# Shaping a nanobody against an antibiotic biosynthesis monooxygenase

How does a binder grip a surface where charged, polar and greasy side chains lie side by side? Covering the greasy ones displaces water, but any polar group covered with them needs a new hydrogen-bond partner. That is the problem at this mostly helical site on an antibiotic biosynthesis monooxygenase from Leptolyngbyaceae.

Target sequence: MSDFHDCLTRKVAQVTIGEFKPGCFEQAQQLYHEAVSTYADGFDGAYLLRDGNSDRGMSIILWQSEAAKQANQNELHDTILQKMAPLFIERPQNHHYDVVSEIPGNPAKVKKKELAIA

Starting nanobody: QVQLQESGGGLVQAGGSLRLSCTYSGQTFSVGRVGWFRQAPGKERETVATILVHAGVTQYADAVKGRFTISRDNAKDTVYLEMNSLKPEDTAVYYCASGRPGRSLNEFDNWGQGTQVTVSS

This is the structural model for those sequences.
Amino acid sequence: MSDFHDCLTRKVAQVTIGEFKPGCFEQAQQLYHEAVSTYADGFDGAYLLRDGNSDRGMSIILWQSEAAKQANQNELHDTILQKMAPLFIERPQNHHYDVVSEIPGNPAKVKKKELAIA
Amino acid sequence: QVQLQESGGGLVQAGGSLRLSCTYSGQTFSVGRVGWFRQAPGKERETVATILVHAGVTQYADAVKGRFTISRDNAKDTVYLEMNSLKPEDTAVYYCASGRPGRSLNEFDNWGQGTQVTVSS
């Protein structure tokens, strides 16, 4: 069934919503970078969002498929997350989404420097 | 732009100890992890140990577990490799290298020039 197979091969997003203790956002951001570094094949990008200058944040991690997400589970990543956990005021909420539409952006064309100007 | 400088290499007898230092400078915000690597004559370069600069989490090659310790002093932008119980097969040029935040753990894009470690029988 094509719809069923399309759902199984769809990109997925893991969304984490939380609030850090006062003054801890920058430390959490650095640990976030290190946690994302553990990802390999099938990792499709990540966004760490901050609500203005507050301590509230959102992480969006994109995966090429659910299988890719599960293949990237690893003990080193979990160890880094354990170091991040005390920086939250309470347990963050985790949400899992299928990517049901993906619409590419329109990159700026003025002053194109995408060629290898080193 | 990140520059790395190794120091602390030399000649030591088997069973001895050395401490290598890797000091990094320039755009140090671009250093998310540091690794020590080694290359003996006629062999491929191999990973010895790595450390995540912020979490402090370490990984070691099987051949050096229990004998070598990687550590960092973030105030000095320096990573150390303490090498104990040295063996002649540890003889190599040792390199430090750094990888950018958020990049794969195996990706190292800035390298030092290397320091020679020679372990005599």

Numbering is sequential along each chain, without an antibody scheme, and all mutations are in the nanobody. Every structure and outcome here comes from computational prediction of the interface, not from measurement.

At the start, the nanobody's CDR2 loop meets the target's Gln30, Glu34, Leu76, Ile80 and Lys83, while CDR3 lies against the target's His33, Ser37 and Thr38.

## G32N, L52F and P101I

What comes of G32N, L52F and P101I, one mutation in each CDR? The design is predicted to bind better and becomes the running best. Asn32 rests on target Glu34, which glycine only grazed. Phe52 keeps leucine's contacts with target Glu34 and Ile80 and adds Leu76, while Ile101 replaces proline against target His33. Fuller packing may outweigh the CDR3 backbone hydrogen bonds lost at target Ser37, though no mutation can be credited alone.

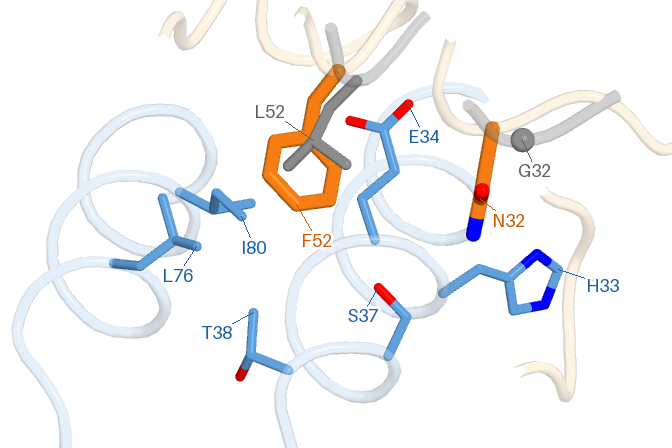
L52F and G32N near target Glu34, Leu76 and Ile80, with old side chains gray, new ones orange and target residues blue. These views use one predicted model apiece and draw its polar contacts as dashes; the text counts only contacts that most of the models share.

## A55H

How does A55H fare in CDR2? Predicted affinity is far lower. Ala55 touched target Ile80 and hydrogen-bonded to Glu34 through its backbone. With histidine, no reliable binding pose emerges, suggesting too little room for a ring.

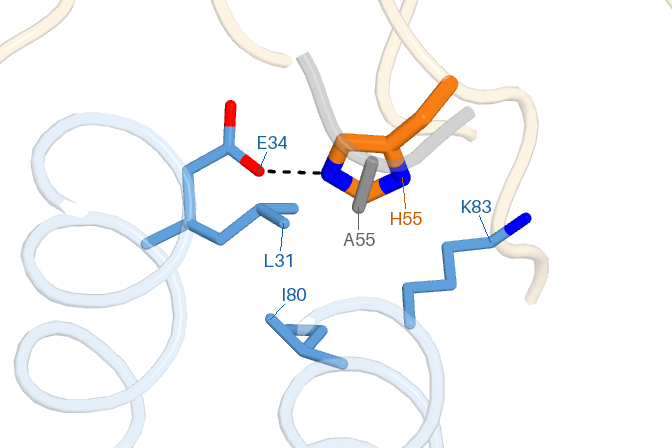
A55H beside target Leu31, Glu34, Ile80 and Lys83.

## N32S, F52A and R103L

And N32S, F52A and R103L together? They bring a large predicted loss. Ser32 only brushes target Glu34, and Ala52 no longer reaches target Leu76 or Ile80, probably leaving a hydrophobic patch poorly covered. Leu103, like arginine, hardly meets target Ser37.

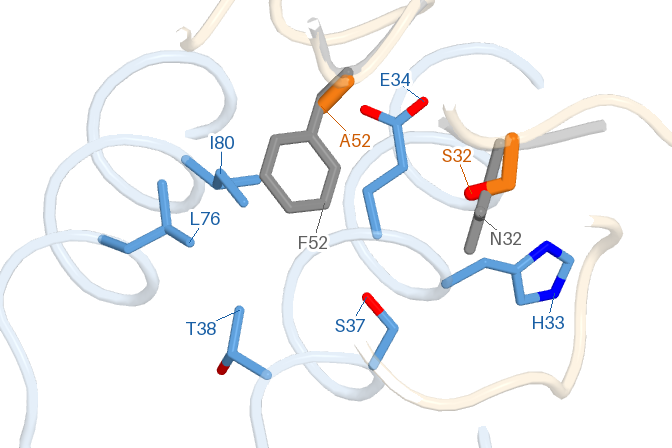
F52A and N32S near target Glu34, Leu76 and Ile80.

## I101Q

What does the polar swap I101Q do in CDR3? Predicted affinity is about the same, and Ile101 stays. Glutamine still lies against target His33 and adds a hydrogen bond to it, but the nanobody's His54 loses its bond to target Gln30. The two changes may cancel.

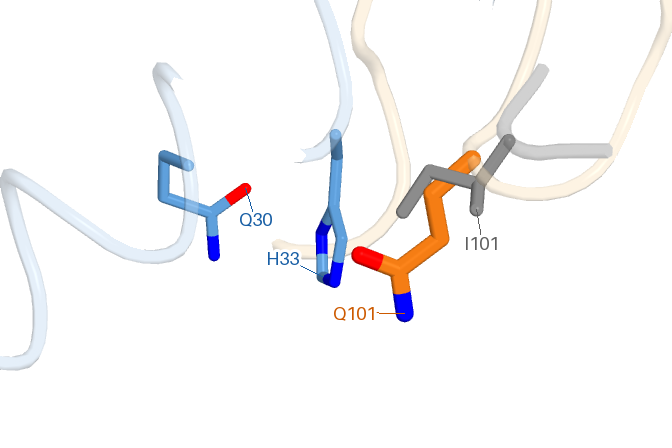
I101Q beside target Gln30 and His33.

## F52L, A55Q and L105I

Where do F52L, A55Q and L105I lead? The design is a far poorer predicted binder, with no trustworthy pose. The mutations alter the packing on target Leu76, Ile80 and Thr38 all at once. Glutamine may crowd position 55, as histidine seemed to.

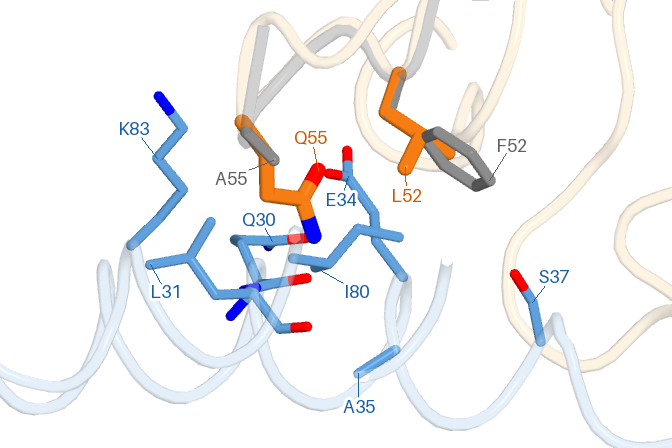
F52L and A55Q, laid onto the earlier design's pose, near target Glu34 and Ile80.

## A55S

What about A55S? It is computed to be favorable and joins the running best. Serine gives up alanine's contact with target Ile80, but keeps the backbone hydrogen bond to Glu34 and adds another from its side chain. A hydroxyl is a compact partner for a carboxylate, which likely explains the gain. The nanobody's Asn32 also settles against target His33.

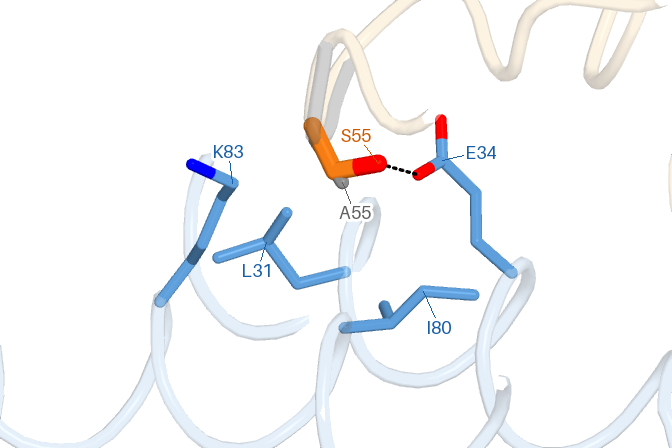
A55S beside target Leu31, Glu34, Ile80 and Lys83.

## F52I, S55R and R103Y

How do F52I, S55R and R103Y compare? The design is predicted to bind much worse, and no dependable pose is found. Arginine could in principle pair with target Glu34, but is probably too long for serine's place. The phenyl ring that covered target Leu76 and Ile80 is also gone, so the cause is uncertain.

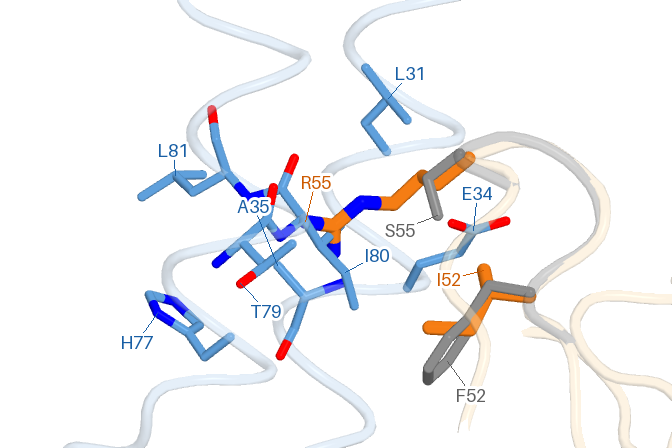
S55R and F52I, laid onto the earlier design's pose, near target Glu34 and Ile80.

## F52K, Q59M and I101Y

What follows from F52K, Q59M and I101Y? Predicted affinity is far lower, with no convincing pose. The old residues touched target Leu76, Ile80, Glu34 and His33. Lysine's charge would plausibly suit Phe52's partly greasy surroundings poorly, although the other two mutations may contribute.

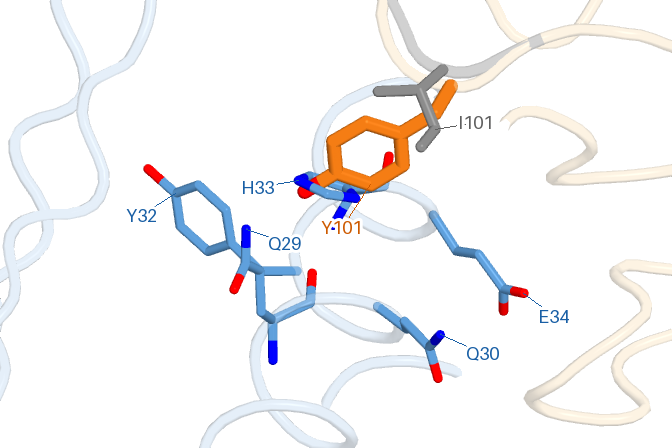
I101Y, laid onto the earlier design's pose, near target Gln30, His33 and Glu34.

## H54F, R100D and S104G

What is the effect of H54F, R100D and S104G? Predicted binding is essentially unchanged, so none is kept. Phe54 loses histidine's hydrogen bond to target Gln30 but spreads over Gln27, Gln30 and Leu31, perhaps an even trade. CDR3 positions 100 and 104 make little or no target contact before or after.

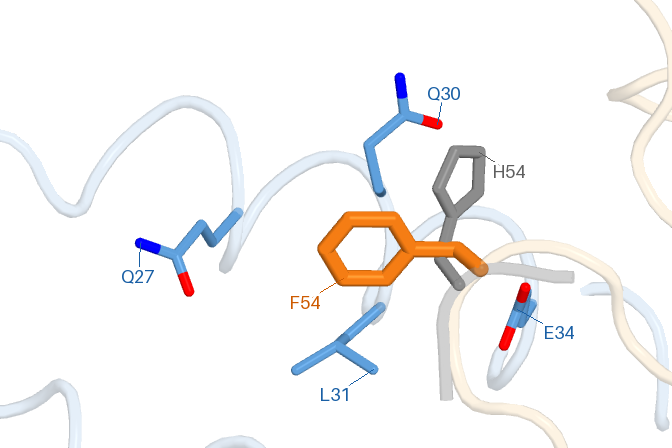
H54F beside target Gln27, Gln30, Leu31 and Glu34.

## N32V, F52L and H54Q

How does the nanobody take N32V, F52L and H54Q? The combination is computed to be unfavorable. Val32 preserves asparagine's packing, but Leu52 falls short of target Leu76, and Gln54 lacks the hydrogen bond to target Gln30. The nanobody's Val57 also shifts from target Thr79 and Ile80 to Leu76.

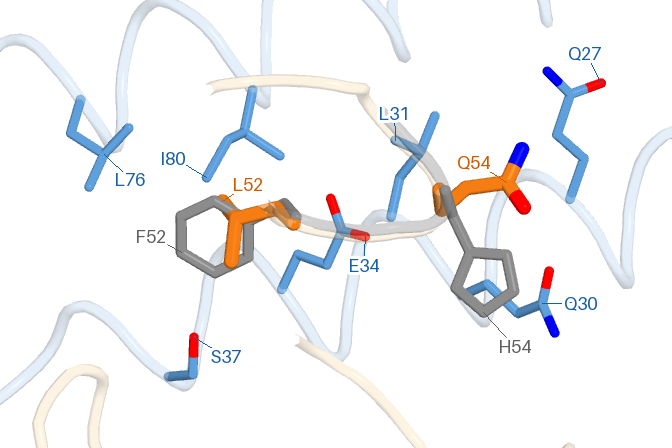
H54Q and F52L near target Gln30, Glu34, Leu76 and Ile80.

## S55P, S104F and L105I

What happens with S55P, S104F and L105I? The result is a large predicted loss, without a credible pose. Proline has neither a hydroxyl nor a backbone NH, so it cannot bond to target Glu34 as serine did. That is one likely cause, though Leu105's contact with target Leu76 is also at stake.

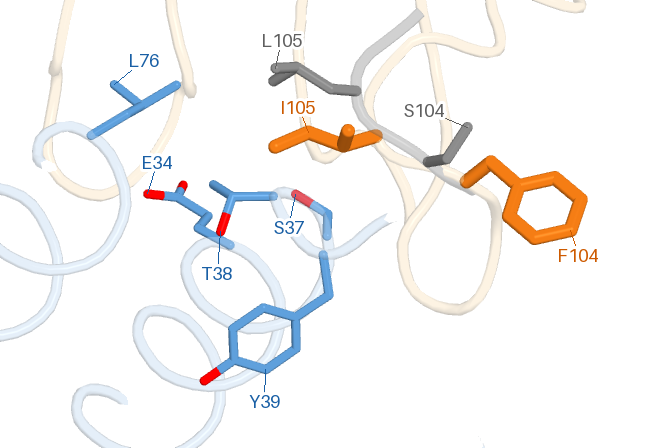
L105I and S104F, laid onto the earlier design's pose, near target Ser37, Thr38, Tyr39 and Leu76.

## F52M, H54N and Q59P

What do F52M, H54N and Q59P do to CDR2? They make a much poorer predicted binder. Met52 misses target Leu76, and Asn54 trades the hydrogen bond to target Gln30 for one to Glu34. Pro59 still touches target Leu76 but may strain the backbone. The contacts alone hardly explain so large a drop.

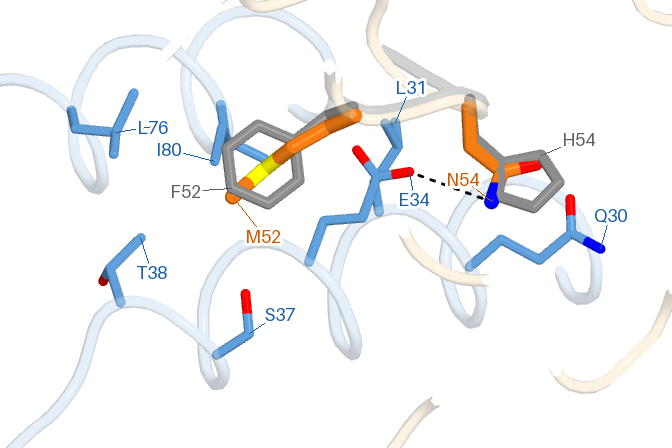
F52M and H54N near target Gln30, Glu34, Leu76 and Ile80.

## V53K, Q59Y and R103W

How do the bulkier V53K, Q59Y and R103W turn out? The design is predicted to bind worse. Lys53 keeps the backbone bond to target Glu34 but forms no salt bridge. Tyr59 loses glutamine's contact with target Leu76, and Trp103 only skims target Ser37, so the added bulk appears to buy nothing.

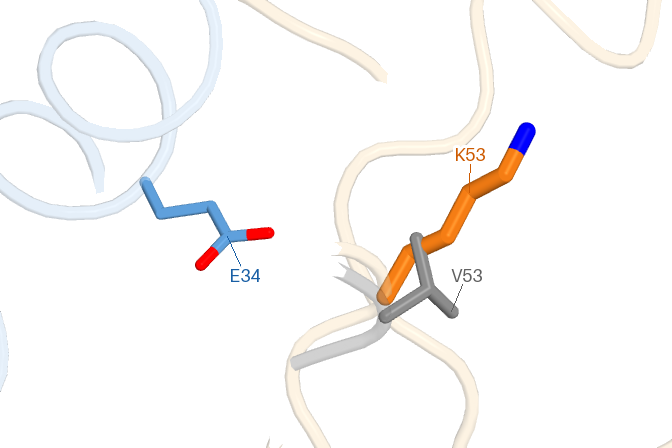
V53K beside target Glu34.

## F29L, V53W and I101S

And F29L, V53W and I101S? Predicted affinity is lower. Trp53 loses the backbone bond to target Glu34, Ser101 scarcely reaches target His33, and the nanobody's Asn32 comes away from both. This loosening probably matters more than position 29 in CDR1, which has no steady contact either way.

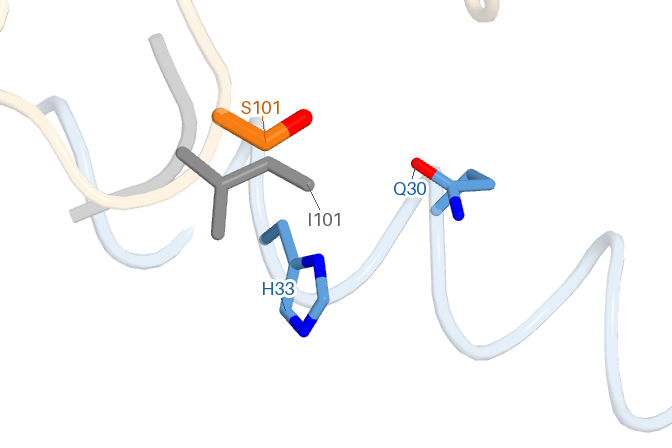
I101S beside target Gln30 and His33.

## F52L, Q59E and S104F

What do F52L, Q59E and S104F yield? They are computed to be strongly unfavorable. Phe104 gains contacts with target Tyr39 and Ala40, but Leu52 and Glu59 both largely let go of target Leu76, and the nanobody's Val57 leaves target Thr79 and Ile80. The new packing apparently cannot replace the old.

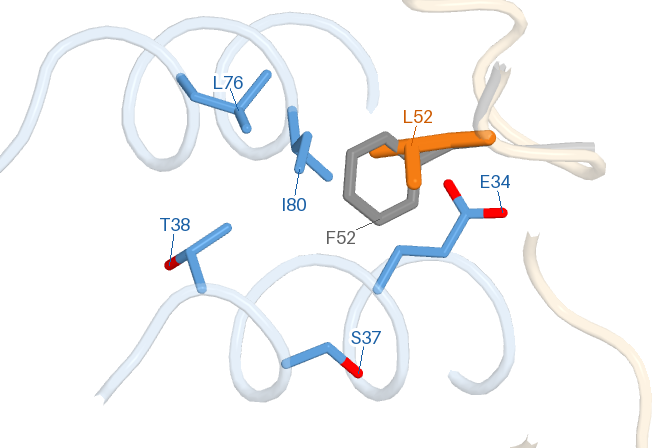
F52L near target Glu34, Leu76 and Ile80.

## S55I

How does S55I fare alone? It is predicted to bind far worse, and no reliable pose remains. Isoleucine removes the hydroxyl that bonded to target Glu34. Since alanine held a pose without one, the branched bulk is the likelier problem.

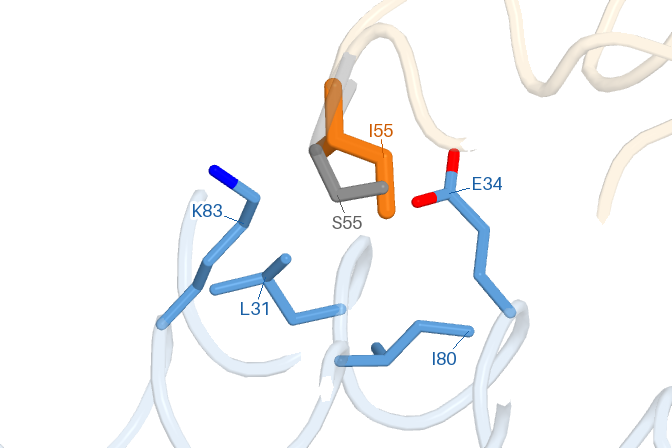
S55I beside target Leu31, Glu34, Ile80 and Lys83.

## F29S, G99A and N106D

What comes of F29S in CDR1 with G99A and N106D in CDR3? They give a predicted gain, and all enter the running best. None of these positions touches the target steadily before or after, so contacts do not explain the result. An effect on loop shape or charge is possible.

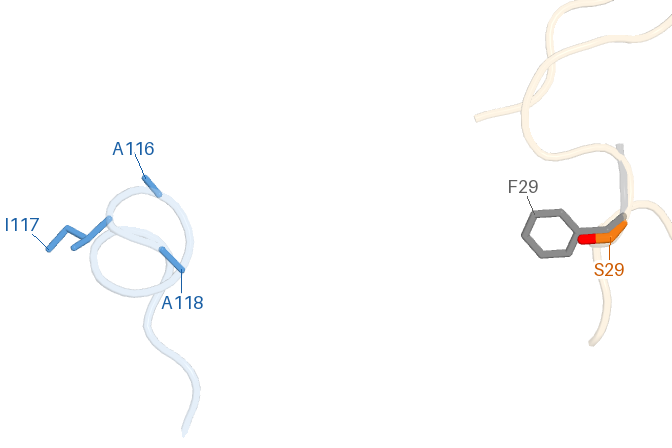
F29S with target Ala116, Ile117 and Ala118.

## N32G, F52T and L105I

Where do N32G, F52T and L105I leave the design? Predicted affinity is much lower. Gly32 loses asparagine's packing and its hydrogen bond to the backbone of target His33. Thr52 only grazes the residues that phenylalanine covered, and Ile105 keeps the backbone bond to target Ser37 but loses Leu76. The interface seems to thin in all three loops.

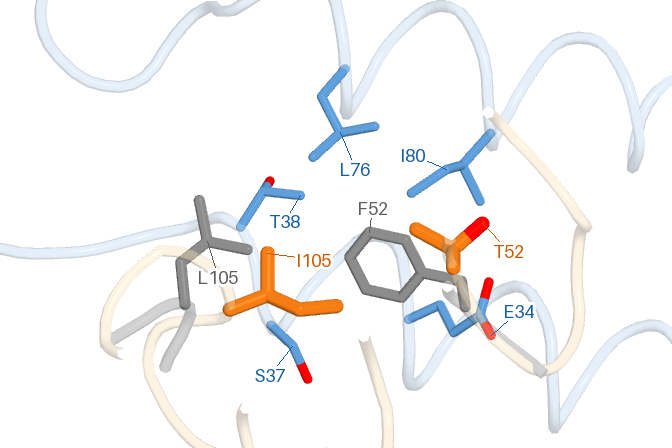
L105I and F52T near target Ser37, Thr38, Leu76 and Ile80.

## What this target wants

The best design overall carries F29S, G32N, L52F, A55S, G99A, P101I and N106D. It is predicted to bind far better than the start, with a confidently modelled interface.

Its sequence: QVQLQESGGGLVQAGGSLRLSCTYSGQTSSVNRVGWFRQAPGKERETVATIFVHSGVTQYADAVKGRFTISRDNAKDTVYLEMNSLKPEDTAVYYCASARIGRSLDEFDNWGQGTQVTVSS

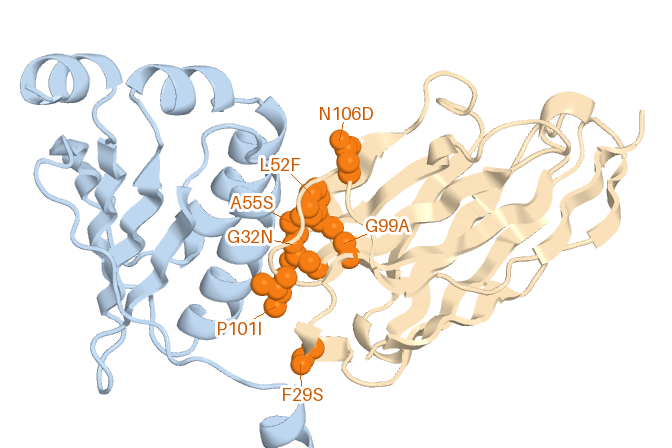
The whole final complex, with the target pale blue, the nanobody pale orange and side chains that differ from the start as orange spheres.

The predictions favor a CDR2 that surrounds target Glu34 with backbone hydrogen bonds from positions 53 to 55. Position 55 should be small, preferably serine, whose hydroxyl adds another bond. At position 54, histidine bonds to target Gln30, though a design with phenylalanine fares similarly.

They also favor covering the target's hydrophobic patch: Phe52 spans Leu76 and Ile80, supported by the nanobody's Val57, Gln59 and Leu105, whose backbone also bonds to target Ser37. Against target His33, the preferred residues are Asn32 and a medium-sized side chain at 101, either isoleucine or glutamine.

The clearest thing to avoid is bulk at position 55. Replacing Phe52 also looks risky: every design that does so is a poorer predicted binder, although each carries other mutations too.